Mutating a minibinder against a putative restriction endonuclease

The target is a putative restriction endonuclease domain-containing protein from Spirosomataceae.

Target sequence: MEAVAEKLYSLEEYFAFCETHEGRFEFVNGEIIEMPGETTTSNRIASNVHFHLRGILEGRPYELYQNSVKLKVEDGRVVRIPDFMVCEEKGDAIKYTTFPILIVEVLSESTAKTDRIDKLREYSHEPSLIYYLMIEQAKCGIEMYTRDGDHLCFEFYDKMEDVIKLPYFNAELPVSAIYKKIVF

Starting binder sequence: SKLRELADKIMEIMEENKENADEYLEIFEELLEEVSKYKKKVDVEKVIEIVDQLPEEIAELMKEIIEESGGDAAEIKETVKVSIEYLEELRAQ

Here is the predicted structure of the unmutated complex.
Amino acid sequence: MEAVAEKLYSLEEYFAFCETHEGRFEFVNGEIIEMPGETTTSNRIASNVHFHLRGILEGRPYELYQNSVKLKVEDGRVVRIPDFMVCEEKGDAIKYTTFPILIVEVLSESTAKTDRIDKLREYSHEPSLIYYLMIEQAKCGIEMYTRDGDHLCFEFYDKMEDVIKLPYFNAELPVSAIYKKIVF
Amino acid sequence: SKLRELADKIMEIMEENKENADEYLEIFEELLEEVSKYKKKVDVEKVIEIVDQLPEEIAELMKEIIEESGGDAAEIKETVKVSIEYLEELRAQ
Repeated sequence: MEAVAEKLYSLEEYFAFCETHEGRFEFVNGEIIEMPGETTTSNRIASNVHFHLRGILEGRPYELYQNSVKLKVEDGRVVRIPDFMVCEEKGDAIKYTTFPILIVEVLSESTAKTDRIDKLREYSHEPSLIYYLMIEQAKCGIEMYTRDGDHLCFEFYDKMEDVIKLPYFNAELPVSAIYKKIVF
Repeated sequence: SKLRELADKIMEIMEENKENADEYLEIFEELLEEVSKYKKKVDVEKVIEIVDQLPEEIAELMKEIIEESGGDAAEIKETVKVSIEYLEELRAQ
């Protein structure tokens, strides 16, 4: 058995580990955590969001990333791999990105439930973050947190005819676009 | 984090007492409804009134969550939702 040793890794050791091991790995307080594979439904939802926002944001100073791109938060204490994100354009990105504006996580049964508690706090601490969406894949349901000063304010969308307003981008994101071709 | 540790401890107690999952769900759903009324910080006294319907051990942990979050509605709401989802999982067993 080739289990990851129970030791604390530096951020540099984490990146080196990722270059020599197959899989997707997050980094939390010195621990390397292997991420489960995503479902085809989860991937399609992230792709729908990506397609919709790419059409709107093309030519504007943002980077759009889906799956497998590392996001460094908490001053390097944490590295996450969100299902989709929009970041500030900061030139060439190589091993990770920063300055997230919008983050999407597609919820799954295989992820520890309490990860949501930590991720909410971690993402809320990034000053660039405006929108954080947690999207259900088994039913129509989207939890959205929007920055208002020092807080993230909650909204919930559960109808296919709902339209999410994204005034920071001067854009809209219909719930029907998120769930295009998804069968519950 | 401290919030995660507290939530994990609540979930452990729920698993040890999973016969009571329906009772816990009813109270946590009332709690979710109350917390969801607030944009930034909850009315702590109103939230505690609901929390006090829970068994003492769980109620004390929920009060620690409220204190650790500084009454932040988003953080409290997420801990409550995680608890509800876990209870639903236990009930399906």

All structures here, and all gains, losses and ties in binding, are computed rather than measured.

In round 1, E78V is predicted to be highly beneficial for binding. The glutamate, on binder helix 5, forms a salt bridge with target R116 and a hydrogen bond with Y145, but lies near the target's negatively charged E143. Valine gives up those polar bonds and nestles against target R116, I117 and L120. This partly greasy patch probably suits a compact hydrophobic residue better than an acid. The variant becomes the parent sequence.

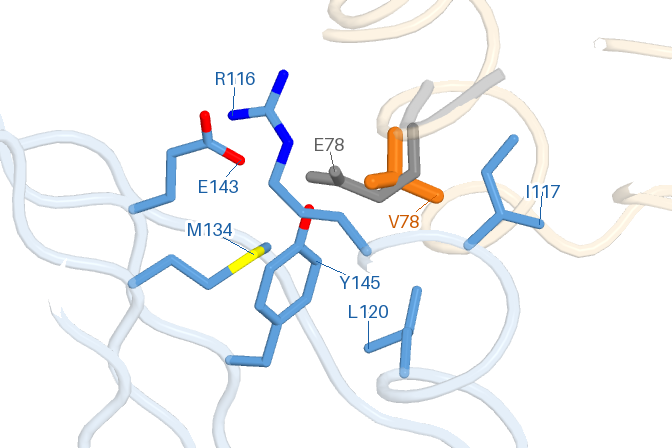
E78V among target R116, I117, L120, E143 and Y145, with the old side chain gray, the new one orange and target residues blue. Dashes in these pictures mark polar contacts in a single prediction; a bond that most other predictions lack is treated as absent in the text.

Round 2 gives the binder K40Y, and it underperforms the parent sequence in predicted binding. This loop lysine pairs with the charge of target D148 and touches H151. Tyrosine substitutes a hydrogen bond for the salt bridge and also reaches target C153. The bulky ring may fit poorly despite the added contact. Lysine stays.

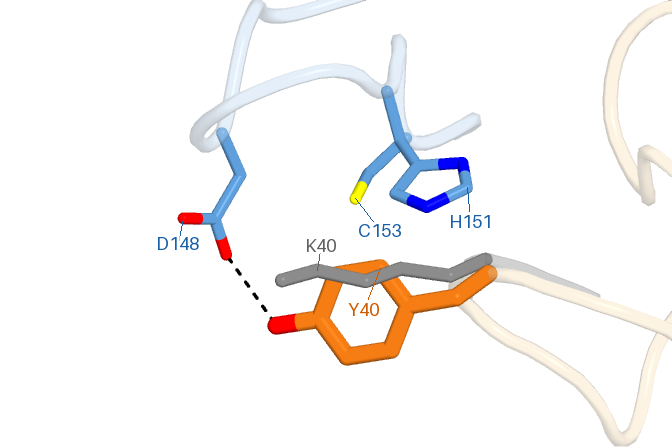
K40Y beside target D148, H151 and C153.

In round 3, D8E/E49K/E89D is expected to raise affinity. On binder helix 1, E8 hydrogen-bonds to target T114 as D8 did, and on helix 5, D89 preserves the salt bridge to target K113. Position 49, on helix 3, has no lasting target contact in either form. Binder M11 and V82 gain contact with T114, which may help, but no single mutation can be credited. All three are carried forward.

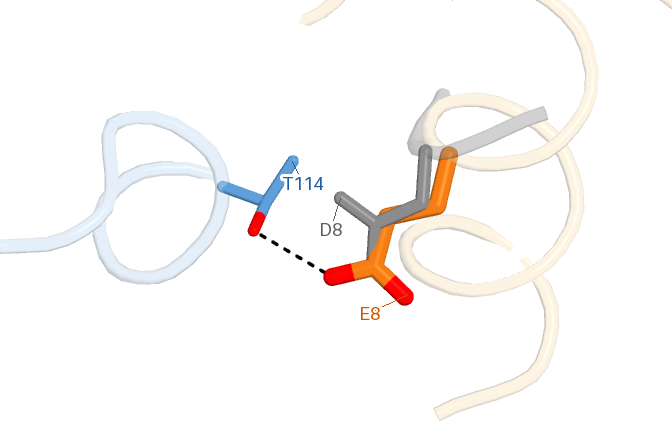
D8E next to target T114.

With L3Y/S36F/K40Q in round 4, the modelled association deteriorates sharply. On binder helix 1, Y3 lies against target I117 and R121 as leucine did, while F36 on helix 2 newly reaches target F154. Q40 trades the salt bridge to target D148 for hydrogen bonds, and binder E68 loses its bridge to target R121. The two larger rings might disturb the fit, but the three effects cannot be separated. None is kept.

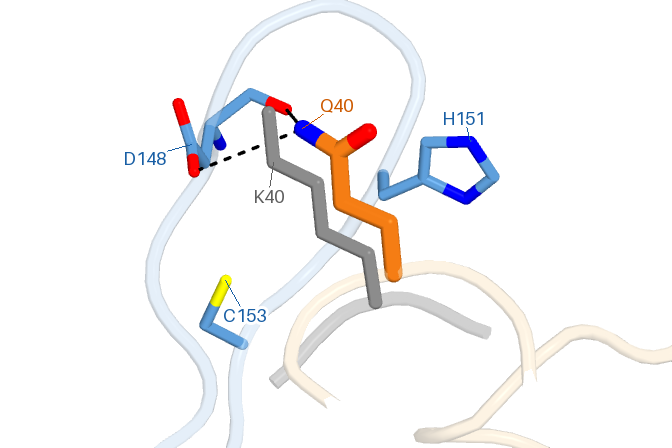
K40Q with target D148, H151 and C153.

For the K39R variant of round 5, computed affinity holds steady. Both side chains at this binder loop position touch target C153, and arginine adds a salt bridge to target D148. Binder K40 already pairs with that aspartate, so a second positive charge may have little to offer. The parent sequence stands.

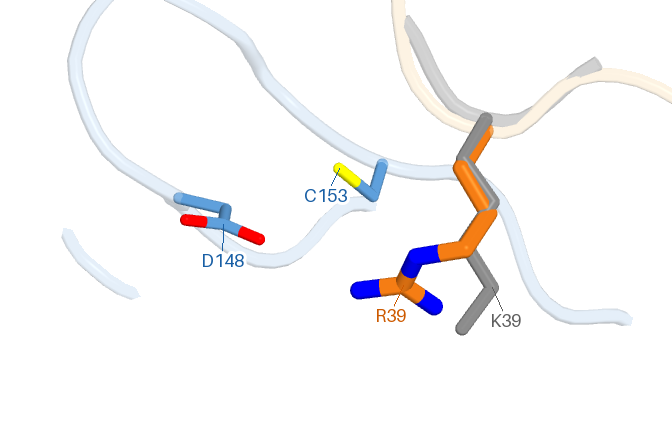
K39R near target D148 and C153.

In round 6, the E8P variant shows greatly reduced predicted binding. Proline still touches target T114 but loses glutamate's hydrogen bond to it, and binder R4 and V82 let go of that threonine too. Proline lacks the backbone amide hydrogen that a helix relies on, so it plausibly distorts binder helix 1. E8 is retained.

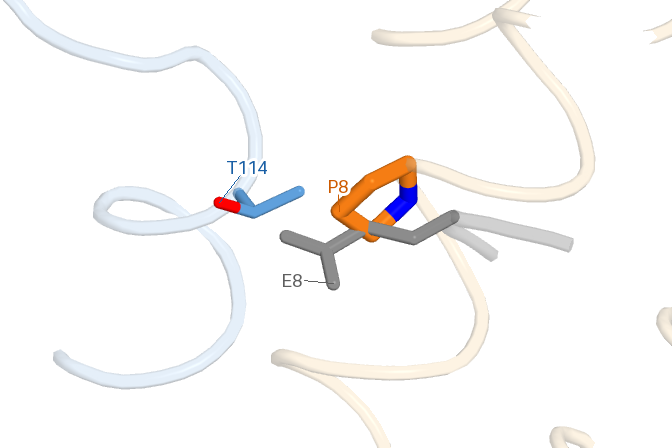
E8P beside target T114.

In round 7, V82R is predicted to be very harmful to binding. The valine, on binder helix 5, sits against target K113, T114 and R116. The variant cannot be placed reliably on the target, so its contacts are unknown. A long, positive side chain would probably be crowded here and repelled by the two basic neighbors. The mutation is dropped.

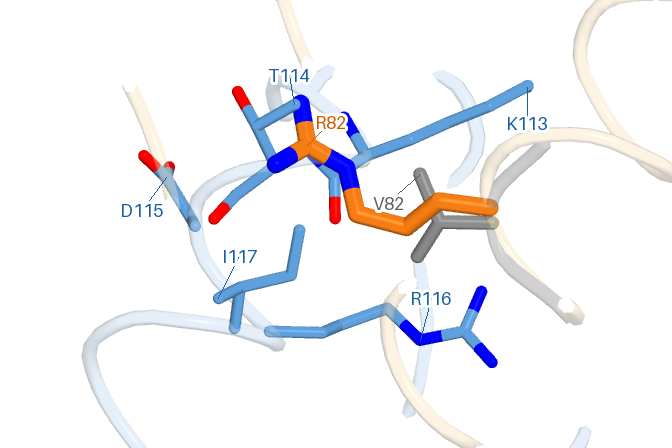
V82R laid onto the parent's pose, with target K113, T114, D115, R116 and I117.

The round 8 binder, carrying K40R/E75D, falls short of the parent sequence in predicted binding. Both mutations conserve charge: R40 still pairs with target D148, and D75 on helix 5 with target R121. However, binder E68 loses its salt bridge to R121, and binder V82 its contact with target T114. Side-chain length and shape may therefore matter, though neither mutation is tested alone. Both are discarded.

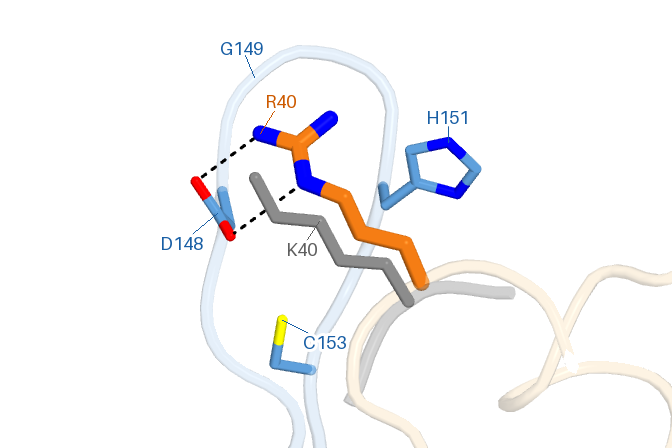
K40R with target D148, G149, H151 and C153.

In round 9, R4S/E8N/K77Y is expected to leave affinity about the same. On binder helix 1, R4 forms salt bridges with target D115 and D118, whereas serine hydrogen-bonds to D118 and touches target T114 and I117. N8 only grazes T114, losing glutamate's hydrogen bond. On helix 5, Y77 keeps lysine's contact with target F154 and adds E143. Losses on one helix may offset gains on the other, or each change may be minor. The parent sequence is unchanged.

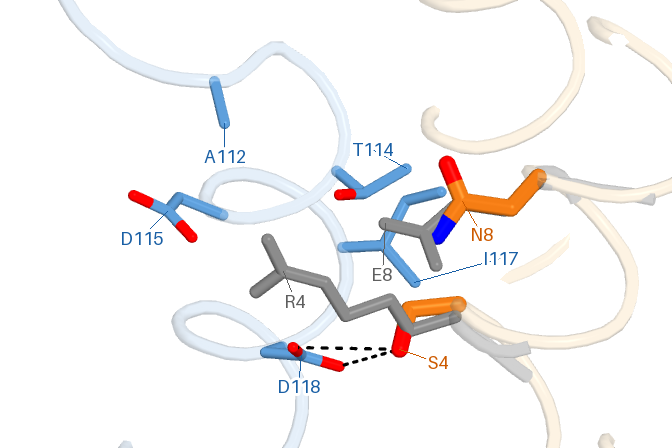
R4S and E8N with target A112, T114, D115, I117 and D118.

With E29K/K77I in round 10, the modelled association improves. Position 29, on binder helix 2, makes no persistent target contact before or after. Isoleucine 77 rests on target F154 as lysine did, and binder K81 now meets that ring too. A hydrophobic side chain is a plausible better partner for phenylalanine, although the charge reversal at 29 could also contribute. Both mutations join the parent sequence.

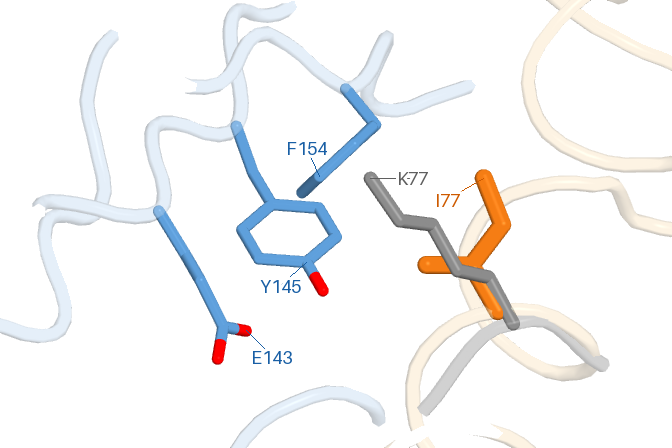
K77I near target E143, Y145 and F154.

For the K40G variant of round 11, predicted affinity is essentially level. Glycine loses the salt bridge to target D148 and only brushes H151, while binder K81 loses its bridge to target E143. The lysine's charge pair thus looks dispensable, suggesting that tyrosine's cost in round 2 comes from what it adds. K40G is not adopted.

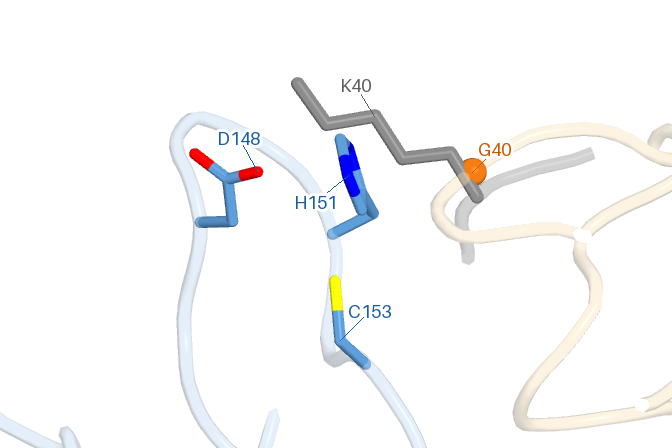
K40G beside target D148, H151 and C153.

In round 12, the K41I variant shows unchanged computed binding. Lysine and isoleucine at this binder loop position both lean on target H151, a contact that apparently does not need a charge. The parent sequence keeps K41.

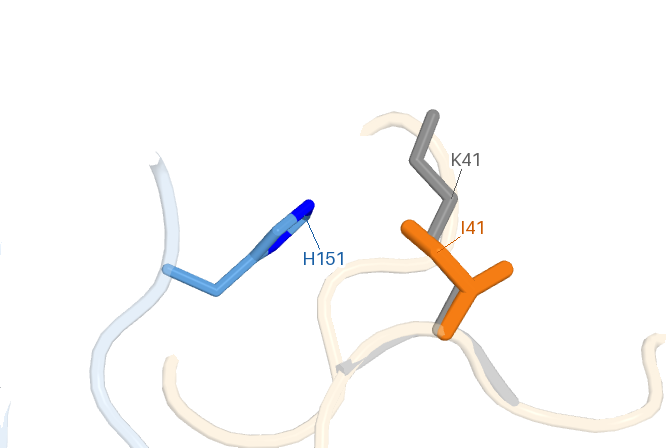
K41I next to target H151.

In round 13, V82Q/D89W is predicted to be severely detrimental to binding. In the parent, V82 contacts target K113 and R116, and D89 pairs with K113. No dependable arrangement emerges for the variant. Glutamine is longer and more polar than valine, and tryptophan replaces a charge partner with a large ring, so either or both could be responsible. Neither is kept.

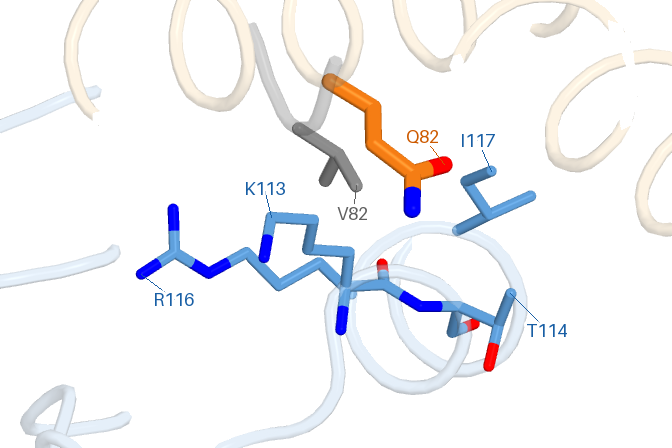
V82Q with target K113, T114, R116 and I117.

Carrying V78W, the round 14 binder falls far behind the parent sequence in predicted binding. Tryptophan keeps valine's contacts with target R116 and L120, loses I117, and spreads onto M134, E143 and Y145. Binder V82 also parts from target R116. The ring is probably too large to let helix 5 seat well, however much surface it touches. Valine stays.

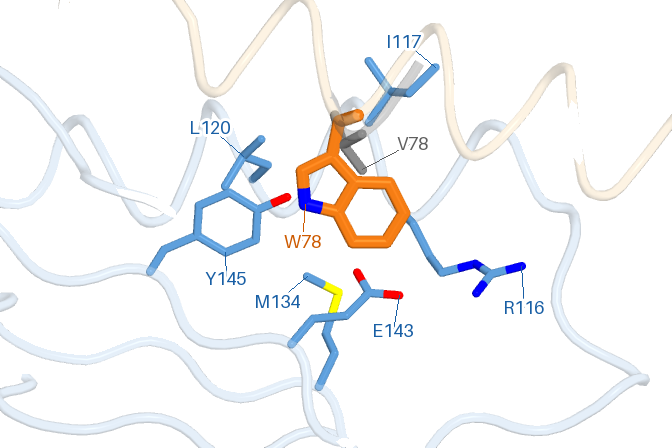
V78W among target R116, I117, L120, M134, E143 and Y145.

In round 15, E85L is expected to lower affinity steeply. This glutamate on binder helix 5 touches target K113 and forms a salt bridge with R116, despite the nearby target acids E136 and E143. The leucine variant yields no trustworthy model of the complex, so the lost bridge is only a likely cause. Swapping an acid for a hydrophobic residue, favorable at 78, does not transfer to 85, and E85 remains.

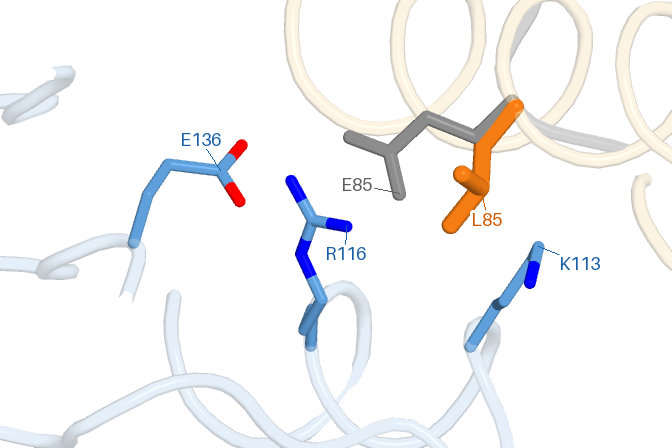
E85L laid onto the parent's pose, with target K113, R116 and E136.

With D89E in round 16, the modelled association holds. The mutation restores the binder's starting residue, and either acid forms a salt bridge with target K113. This suggests that the gain in round 3 owes more to D8E or E49K, although the background has since changed. D89 is retained.

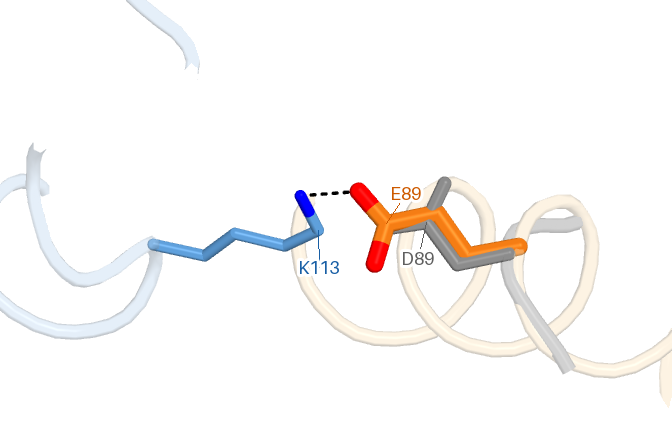
D89E beside target K113.

The best design is the parent sequence from round 10, which carries D8E/E29K/E49K/K77I/E78V/E89D and is predicted to bind far better than the start.

Final sequence: SKLRELAEKIMEIMEENKENADEYLEIFKELLEEVSKYKKKVDVEKVIKIVDQLPEEIAELMKEIIEESGGDAAEIIVTVKVSIEYLEDLRAQ

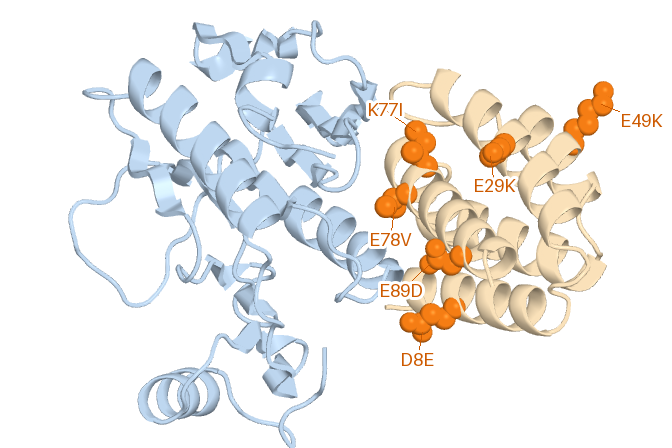
The final complex, with the target pale blue, the binder pale orange and side chains that differ from the start as orange spheres.

For this target, the predictions favor an interface carried by binder helix 5, with compact hydrophobic residues flanked by acids. The clearest preference is valine at 78, against target R116, I117 and L120. Valine also suits 82, and isoleucine at 77 appears to suit target F154, though it is tested only in a pair. Position 85 favors glutamate facing target R116, either acid at 89 serves target K113, and binder E68 and E75 pair with target R121.

Binder helix 1 adds polar contacts from R4 and E8 around target T114, D115 and D118, and seems to tolerate smaller polar residues there. Mutations in the binder loop at 39 to 41 bring no predicted gain. The predictions argue against tryptophan or glutamate at 78, arginine at 82, leucine at 85, proline at 8 and tyrosine at 40.